# Fitting a minibinder to a translation initiation inhibitor

A tyrosine at the end of a helix is our landmark on this target, a protein from Actinomycetota annotated as a translation initiation inhibitor. Nearby lie a second helix and a proline-rich loop. Against this surface we set a 94-residue minibinder, which faces it with a four-stranded sheet.

Here is the target, possibly one domain of a larger protein: MPPADASVVIPPAPCPWADGAEYSQSLRVGEFVFVSGQGGFDQSGTVVVGGMAAQTRQVLDNLSVILAQHGLSLASVIRLGVHIADPADYVVFQSVRREYFSPPWPVSTAVCSGLLVEGMRIEIDAVASVTAARHGTAGTEDPTAAGGA

And here is the starting binder: MARYDIAFRRVRAAATNLPAGGRELSRRSDGRLTVSPTKRSDGTTIYRLVALFPDGDVYLLRVTADDDTDLDEVLEVVEDVLERARREERRRRR

Every structure and every verdict on binding comes from computation rather than experiment. A script chooses the substitutions, and each new design is built from, and compared with, the best design so far.

## The sheet over the target's helix

We begin with L52F+L71Q, and the predicted verdict is strongly detrimental. Binder L52, on the third strand, rests against target A68, and the phenylalanine reaches only that same residue. Binder position 71 lies in a helix and makes no lasting contact either way. A crowded ring or a destabilized helix could be responsible, but the contacts cannot tell us.

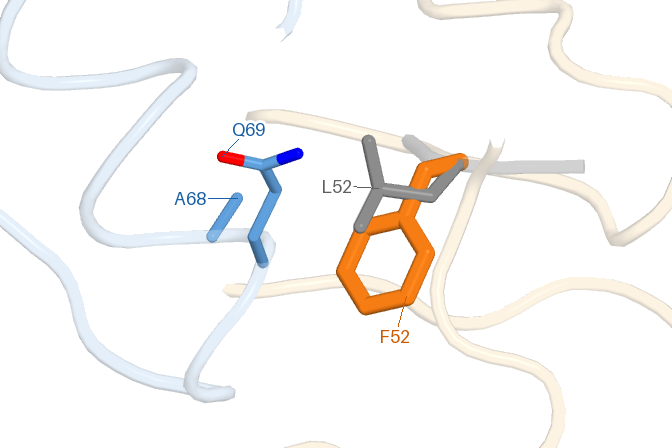
L52F beside target A68 and Q69, with the old side chain gray, the new one orange and the target's residues blue. Each close-up shows one of several predicted models, with close polar atoms joined by dashes; only those that persist from model to model count as bonds in the text.

Once R9Q+V50I is made, the modelled interaction is severely undermined, and the binder has no reliable placement. Binder R9 ordinarily forms a salt bridge with target D61, and glutamine lacks the charge for it. Binder V50 sits against target S64 and A68, where isoleucine must fit an extra carbon. Either change could matter.

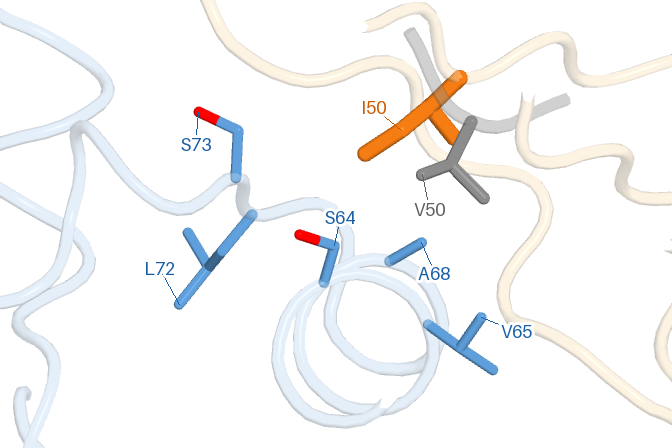
V50I with target S64, V65, A68, L72 and S73.

## The loop after the first strand

After A13L+A14P, the binder is predicted to bind tighter. Its alanine at 13 touches only target P14, while leucine also reaches target V65 and Q69, as the binder settles into a somewhat different position. Proline at binder 14 has no amide hydrogen, and the backbone hydrogen bond to target P14 disappears, leaving it grazing target P12 and A13. Wider hydrophobic contact and a stiffer loop plausibly outweigh that loss. We carry both substitutions forward.

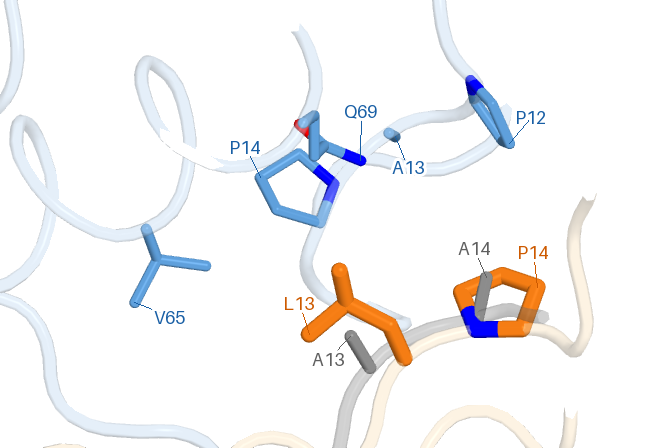
A13L+A14P among target P12, A13, P14, V65 and Q69.

For P14Q+P19T, the prediction is a badly impaired binder. Glutamine at binder 14 restores the backbone bond to target P14 and adds hydrogen bonds to target A13 and D19. But binder P19, which lies along target Q69, H70 and G71, becomes a threonine holding just the backbone of Q69, and binder L13 loses that target residue. The new hydrogen bonds apparently cannot make up for the lost packing and proline rigidity.

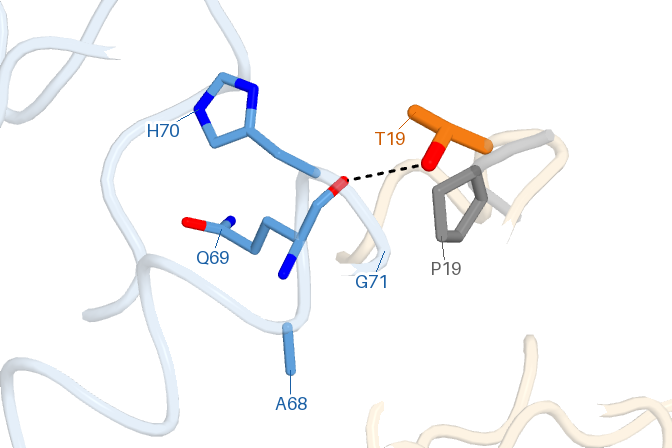
P19T near target A68, Q69, H70 and G71.

The T16F+T38A variant comes out as inconsequential for predicted binding. In the binder's loop, phenylalanine 16 meets target A13, where threonine only brushes target P12. On the second strand, alanine 38 keeps target Y100 and F101 but gives up target E99 and the threonine's hydrogen bond to the Y100 backbone. Binder L13 trades its partners for target C15, and binder K39 gains a backbone bond to target S102. Gains and losses may cancel, and we keep neither substitution.

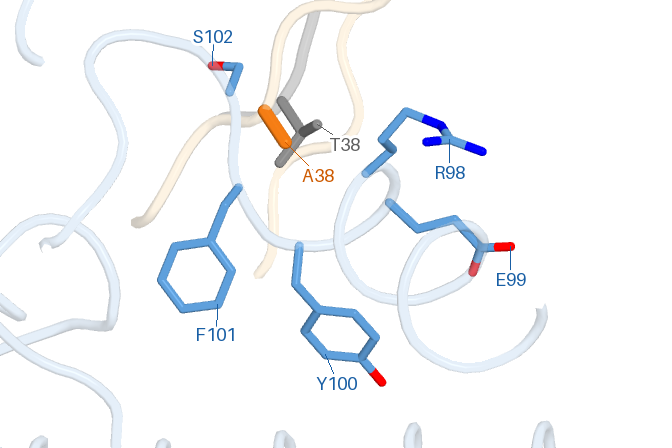
T38A with target R98, E99, Y100, F101 and S102.

With R9E+L13I+G21A in place, the predicted interaction is greatly weakened, and no dependable complex emerges. Glutamate at binder 9 would face target D61 with a like charge, a natural suspect. But isoleucine also reshapes binder 13, which spans target P14, V65 and Q69, and alanine restricts binder 21, a loop glycine beside target G71.

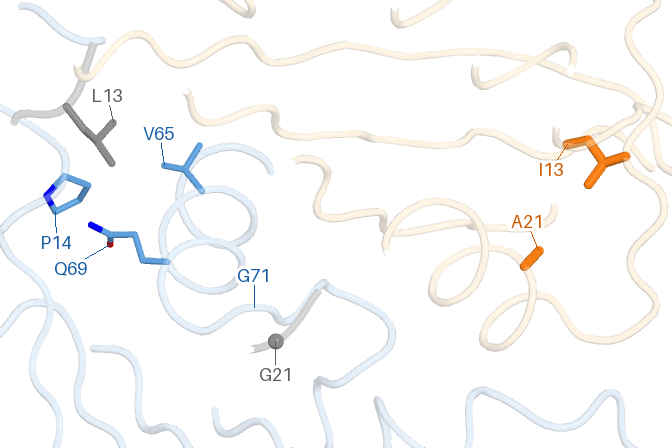
L13I and G21A, laid onto the earlier design's pose, with target P14, V65, Q69 and G71.

## The first and second strands

After R12T+S36K, we expect looser binding. Binder 12 keeps its hydrogen bond to target Q43, which uses the binder's backbone. Binder S36 bonds to the backbone of target A75, whereas lysine lies across target L74 and A75 and bonds to the Y100 backbone instead. Binder L13 also loses target V65. A small hydroxyl may suit this spot better than a long charged chain, though losing the arginine could contribute.

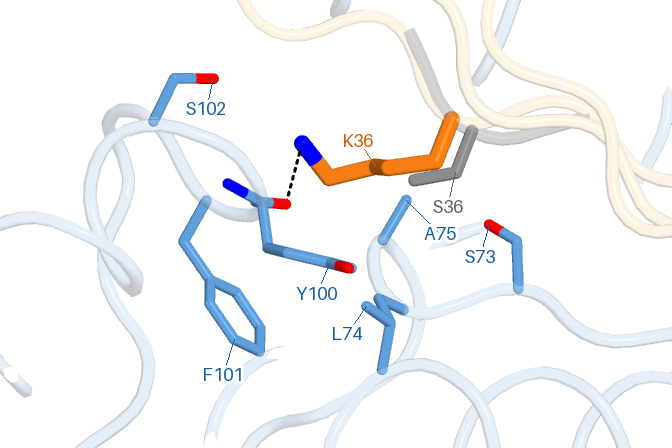
S36K among target S73, L74, A75, Y100, F101 and S102.

Next comes V11E+L33I+R40Q, computed to be an improved binder. Binder 11 leans on target Q43 as either valine or glutamate, and binder 33 stays out of steady contact. At binder 40, an arginine that only skims target E99 becomes a glutamine hydrogen-bonded to the backbone of target R98. Binder R9 now also nestles against target D61, and binder T38 reaches target S102. The new bond is an attractive explanation, but nothing isolates it. All three substitutions join the best design so far.

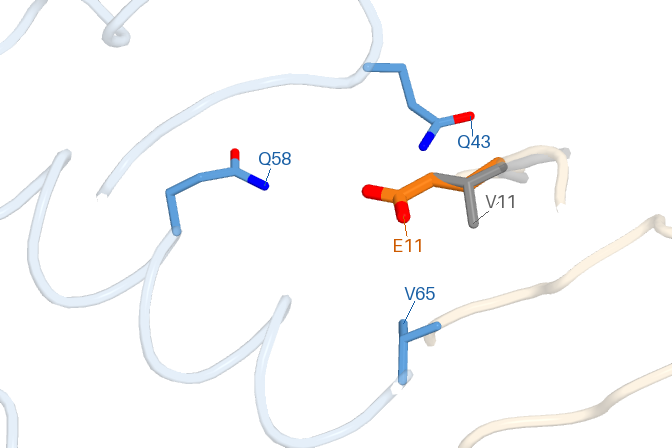
V11E with target Q43, Q58 and V65.

For R12E+T16F+D68S, the computed verdict is detrimental. Binder 12 again keeps its backbone bond to target Q43, phenylalanine 16 now touches target P12 and Q69, and binder 68 remains off the interface. The contacts do not explain the decline. T16F has already appeared in a neutral design, while both designs replacing binder R12 lose ground, so that arginine may matter beyond its backbone.

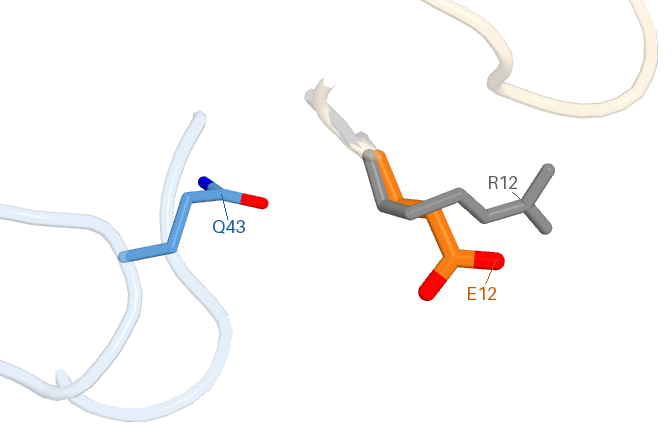
R12E beside target Q43.

## The middle of the sheet and its rim

Once R48E+V50Y+L60W is made, the predicted interaction is drastically undermined, with no trustworthy docking. In the best design so far, binder R48 forms a salt bridge with target E99 and hydrogen-bonds to target Y100, so glutamate would bring repulsion. Binder V50 covers target S64, V65 and A68, and binder L60 covers target D61 and V65. Large aromatic rings probably find little room against this helix.

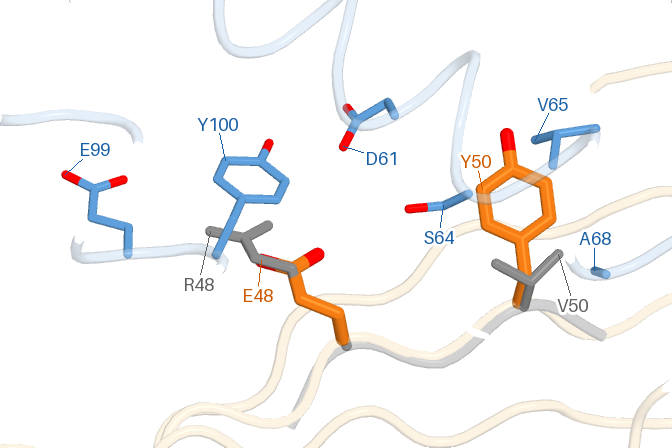
V50Y and R48E, laid onto the earlier design's pose, with target D61, S64, V65, A68, E99 and Y100.

After E11L+P37G+V50N, the binder likely binds far more loosely. Its leucine 11 still touches target Q43, but glycine 37 loses the proline's contact with target A138, and neighboring binder S36 loses its bond to target A75. Asparagine 50 hydrogen-bonds to target S64 and keeps A68, yet lets go of V65. A polar amide in a greasy patch and a more flexible second strand could both be costly.

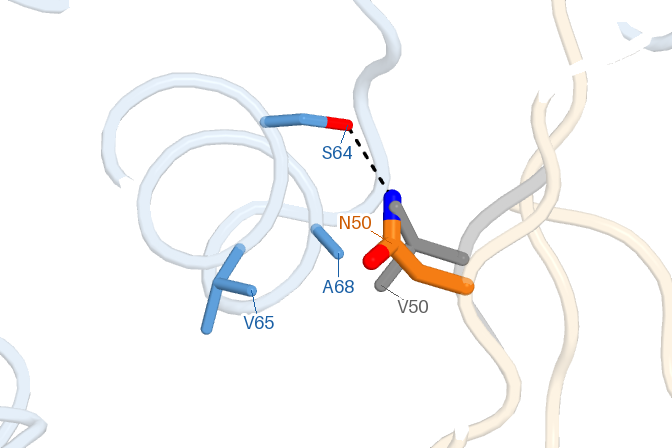
V50N against target S64, V65 and A68.

The G22A+K39P variant is predicted to be an equivalent binder. Binder 22 only grazes target G71, and binder 39 only grazes target S102, before and after. These rim positions seem to accept a methyl group and a proline ring without profiting from them, and neither is retained.

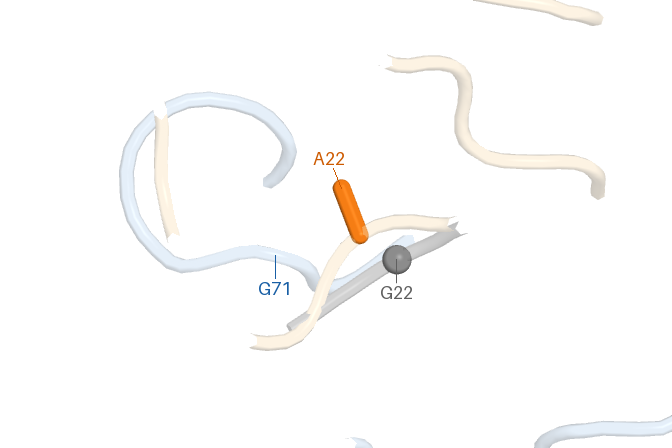
G22A next to target G71.

When we evaluate V50K+L52Y+L60H, the prediction is heavily detrimental, and the binder's position becomes uncertain. Its V50, L52 and L60 together form an aliphatic surface over target V65, A68 and their neighbors. Burying a lysine and two polar rings there would likely cost both shape fit and favorable contact with water.

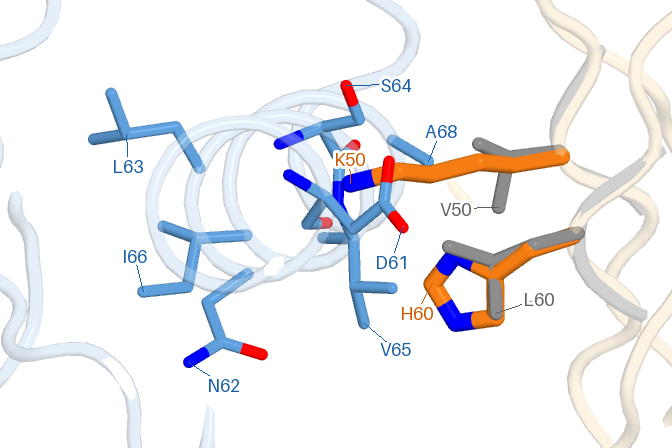
V50K and L60H, laid onto the earlier design's pose, with target D61, N62, L63, S64, V65, I66 and A68.

With E11N+G21T, the modelled interaction is weakened. Binder 11 still meets target Q43, as it has with every side chain tried, while binder 21 loses its faint touch on target G71. Such small contact changes explain little. The loop may need glycine's backbone freedom, or the glutamate's charge may help.

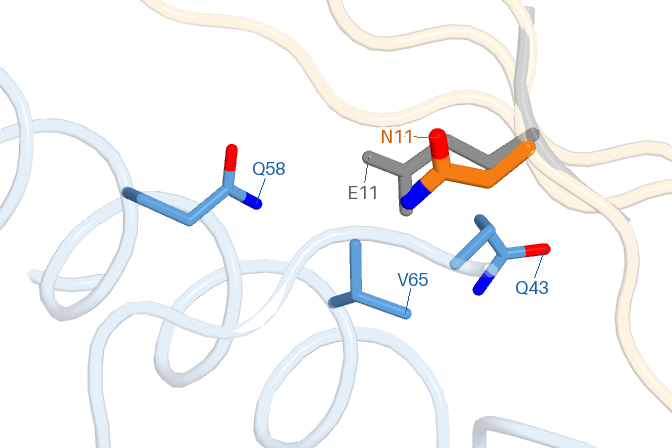
E11N with target Q43, Q58 and V65.

## Around the target's tyrosine

After K39I+I46F, binding is expected to be looser. Binder 39 stays peripheral, brushing target S102 and now T140. Binder I46 rests on target E99, but the phenylalanine does not, and the binder moves. Its L52 picks up target Q69, while its P19, T38 and Q40 lose target G71, S102 and R98, respectively. Since position 39 has tolerated proline, the ring at 46 is the likelier cause, though this remains an inference.

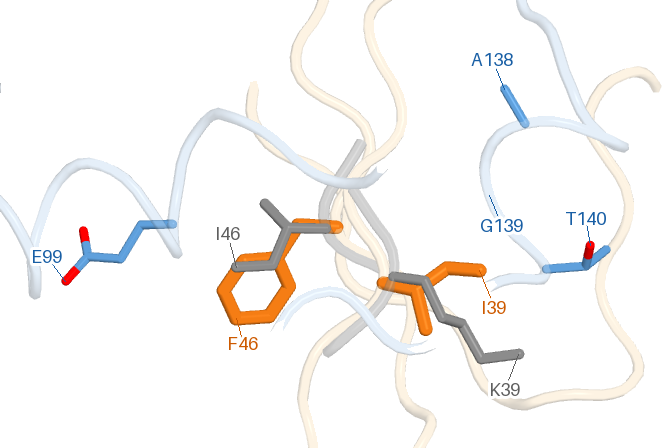
K39I+I46F near target E99, A138, G139 and T140.

For Q40H+V50L, the forecast is a severely impaired binder, with no convincing arrangement on the target. Histidine may not reproduce the bond from binder Q40 to the target R98 backbone, and leucine branches farther out than valine toward target S64, V65 and A68. Every replacement of binder V50 has accompanied a large predicted loss, which suggests a snug fit, although none is tested alone.

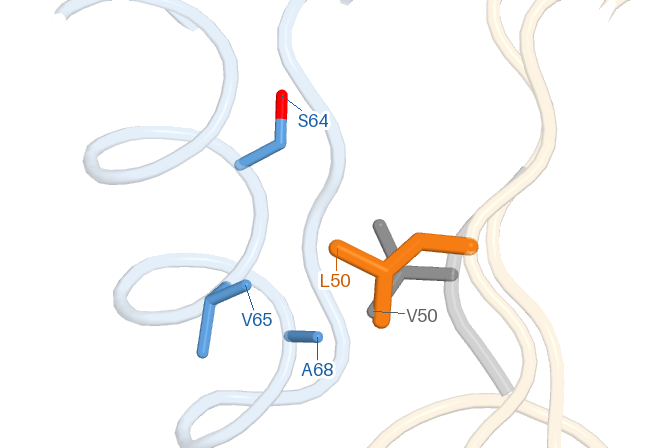
V50L facing target S64, V65 and A68.

The R9K+L13M+R48L variant proves inconsequential in the prediction. Binder lysine 9 preserves the salt bridge to target D61 and adds a hydrogen bond to target Q58. Methionine 13 keeps target P14 and Q69 but loses V65. Leucine 48 still lies against target Y100, without the arginine's polar bonds, and binder R62 now forms a salt bridge with target E99, despite coming near target R57. That replacement bridge may explain the tolerance. The best design so far stands.

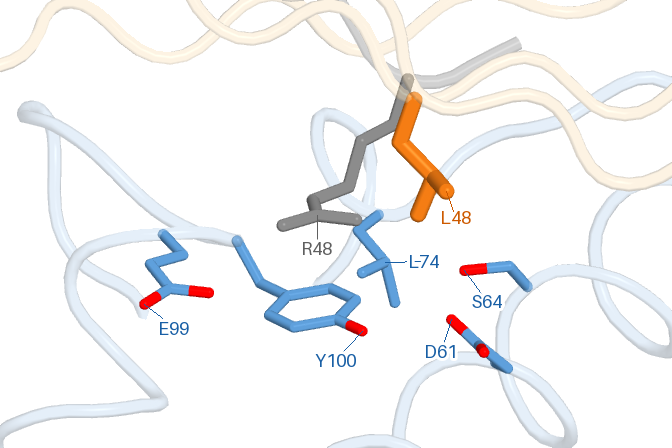
R48L with target D61, S64, L74, E99 and Y100.

Once L13F+V35A+Q40L is made, the predicted interaction is undermined. Binder phenylalanine 13 adds target C15 and Q43 but drops Q69. Alanine 35 keeps its backbone bond to target S73, while leucine 40 has no side-chain donor for the target R98 backbone. The binder is displaced, gaining contacts along its loop while its P19 leaves target G71 and its T38 leaves target S102. The bulky ring and the lost hydrogen bond are both plausible causes.

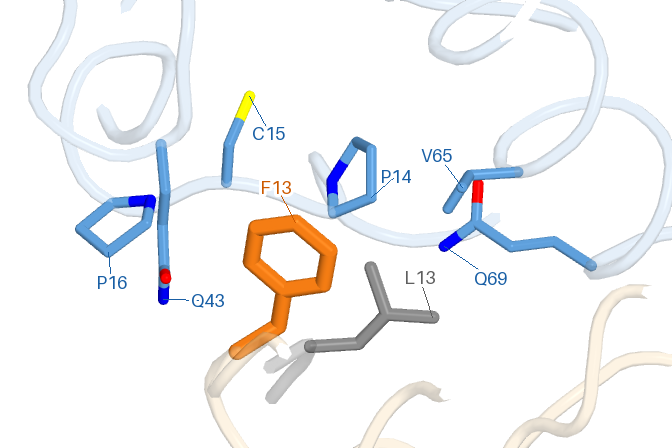
L13F among target P14, C15, P16, Q43, V65 and Q69.

## What this target wants

The best design overall carries V11E+A13L+A14P+L33I+R40Q. It is predicted to bind better than the start, with a confidently modelled interface.

Its sequence is: MARYDIAFRRERLPATNLPAGGRELSRRSDGRITVSPTKQSDGTTIYRLVALFPDGDVYLLRVTADDDTDLDEVLEVVEDVLERARREERRRRR

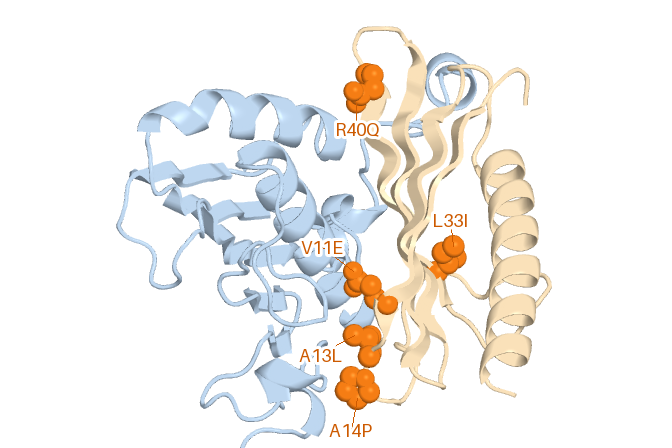
The whole final complex, with the target pale blue, the binder pale orange and the side chains that differ from the start as orange spheres.

Most of our evidence comes from combined substitutions, so these are tendencies. Over target S64, V65 and A68, the predictions favor a compact aliphatic surface, with valine at binder 50 and leucines at 52 and 60. They favor arginine or lysine at binder 9, opposite target D61, and leucine or perhaps methionine at binder 13, between target P14 and Q69. The rest of that binder loop does best with prolines at 14 and 19 and glycine at 21, preceded on the strand by E11 and R12.

Along the binder's second strand, the predictions favor hydrogen bonds to the target, from the backbone at 35 and from T34, S36, T38 and Q40, although T38A is tolerated in one combination. Around target E99 and Y100, they favor binder I46 and a positive charge, supplied by binder R48 or apparently R62.

They disfavor bulky or polar replacements in the middle of the sheet, acids facing target D61 or E99, and extra contacts bought at the expense of a well-fitting loop.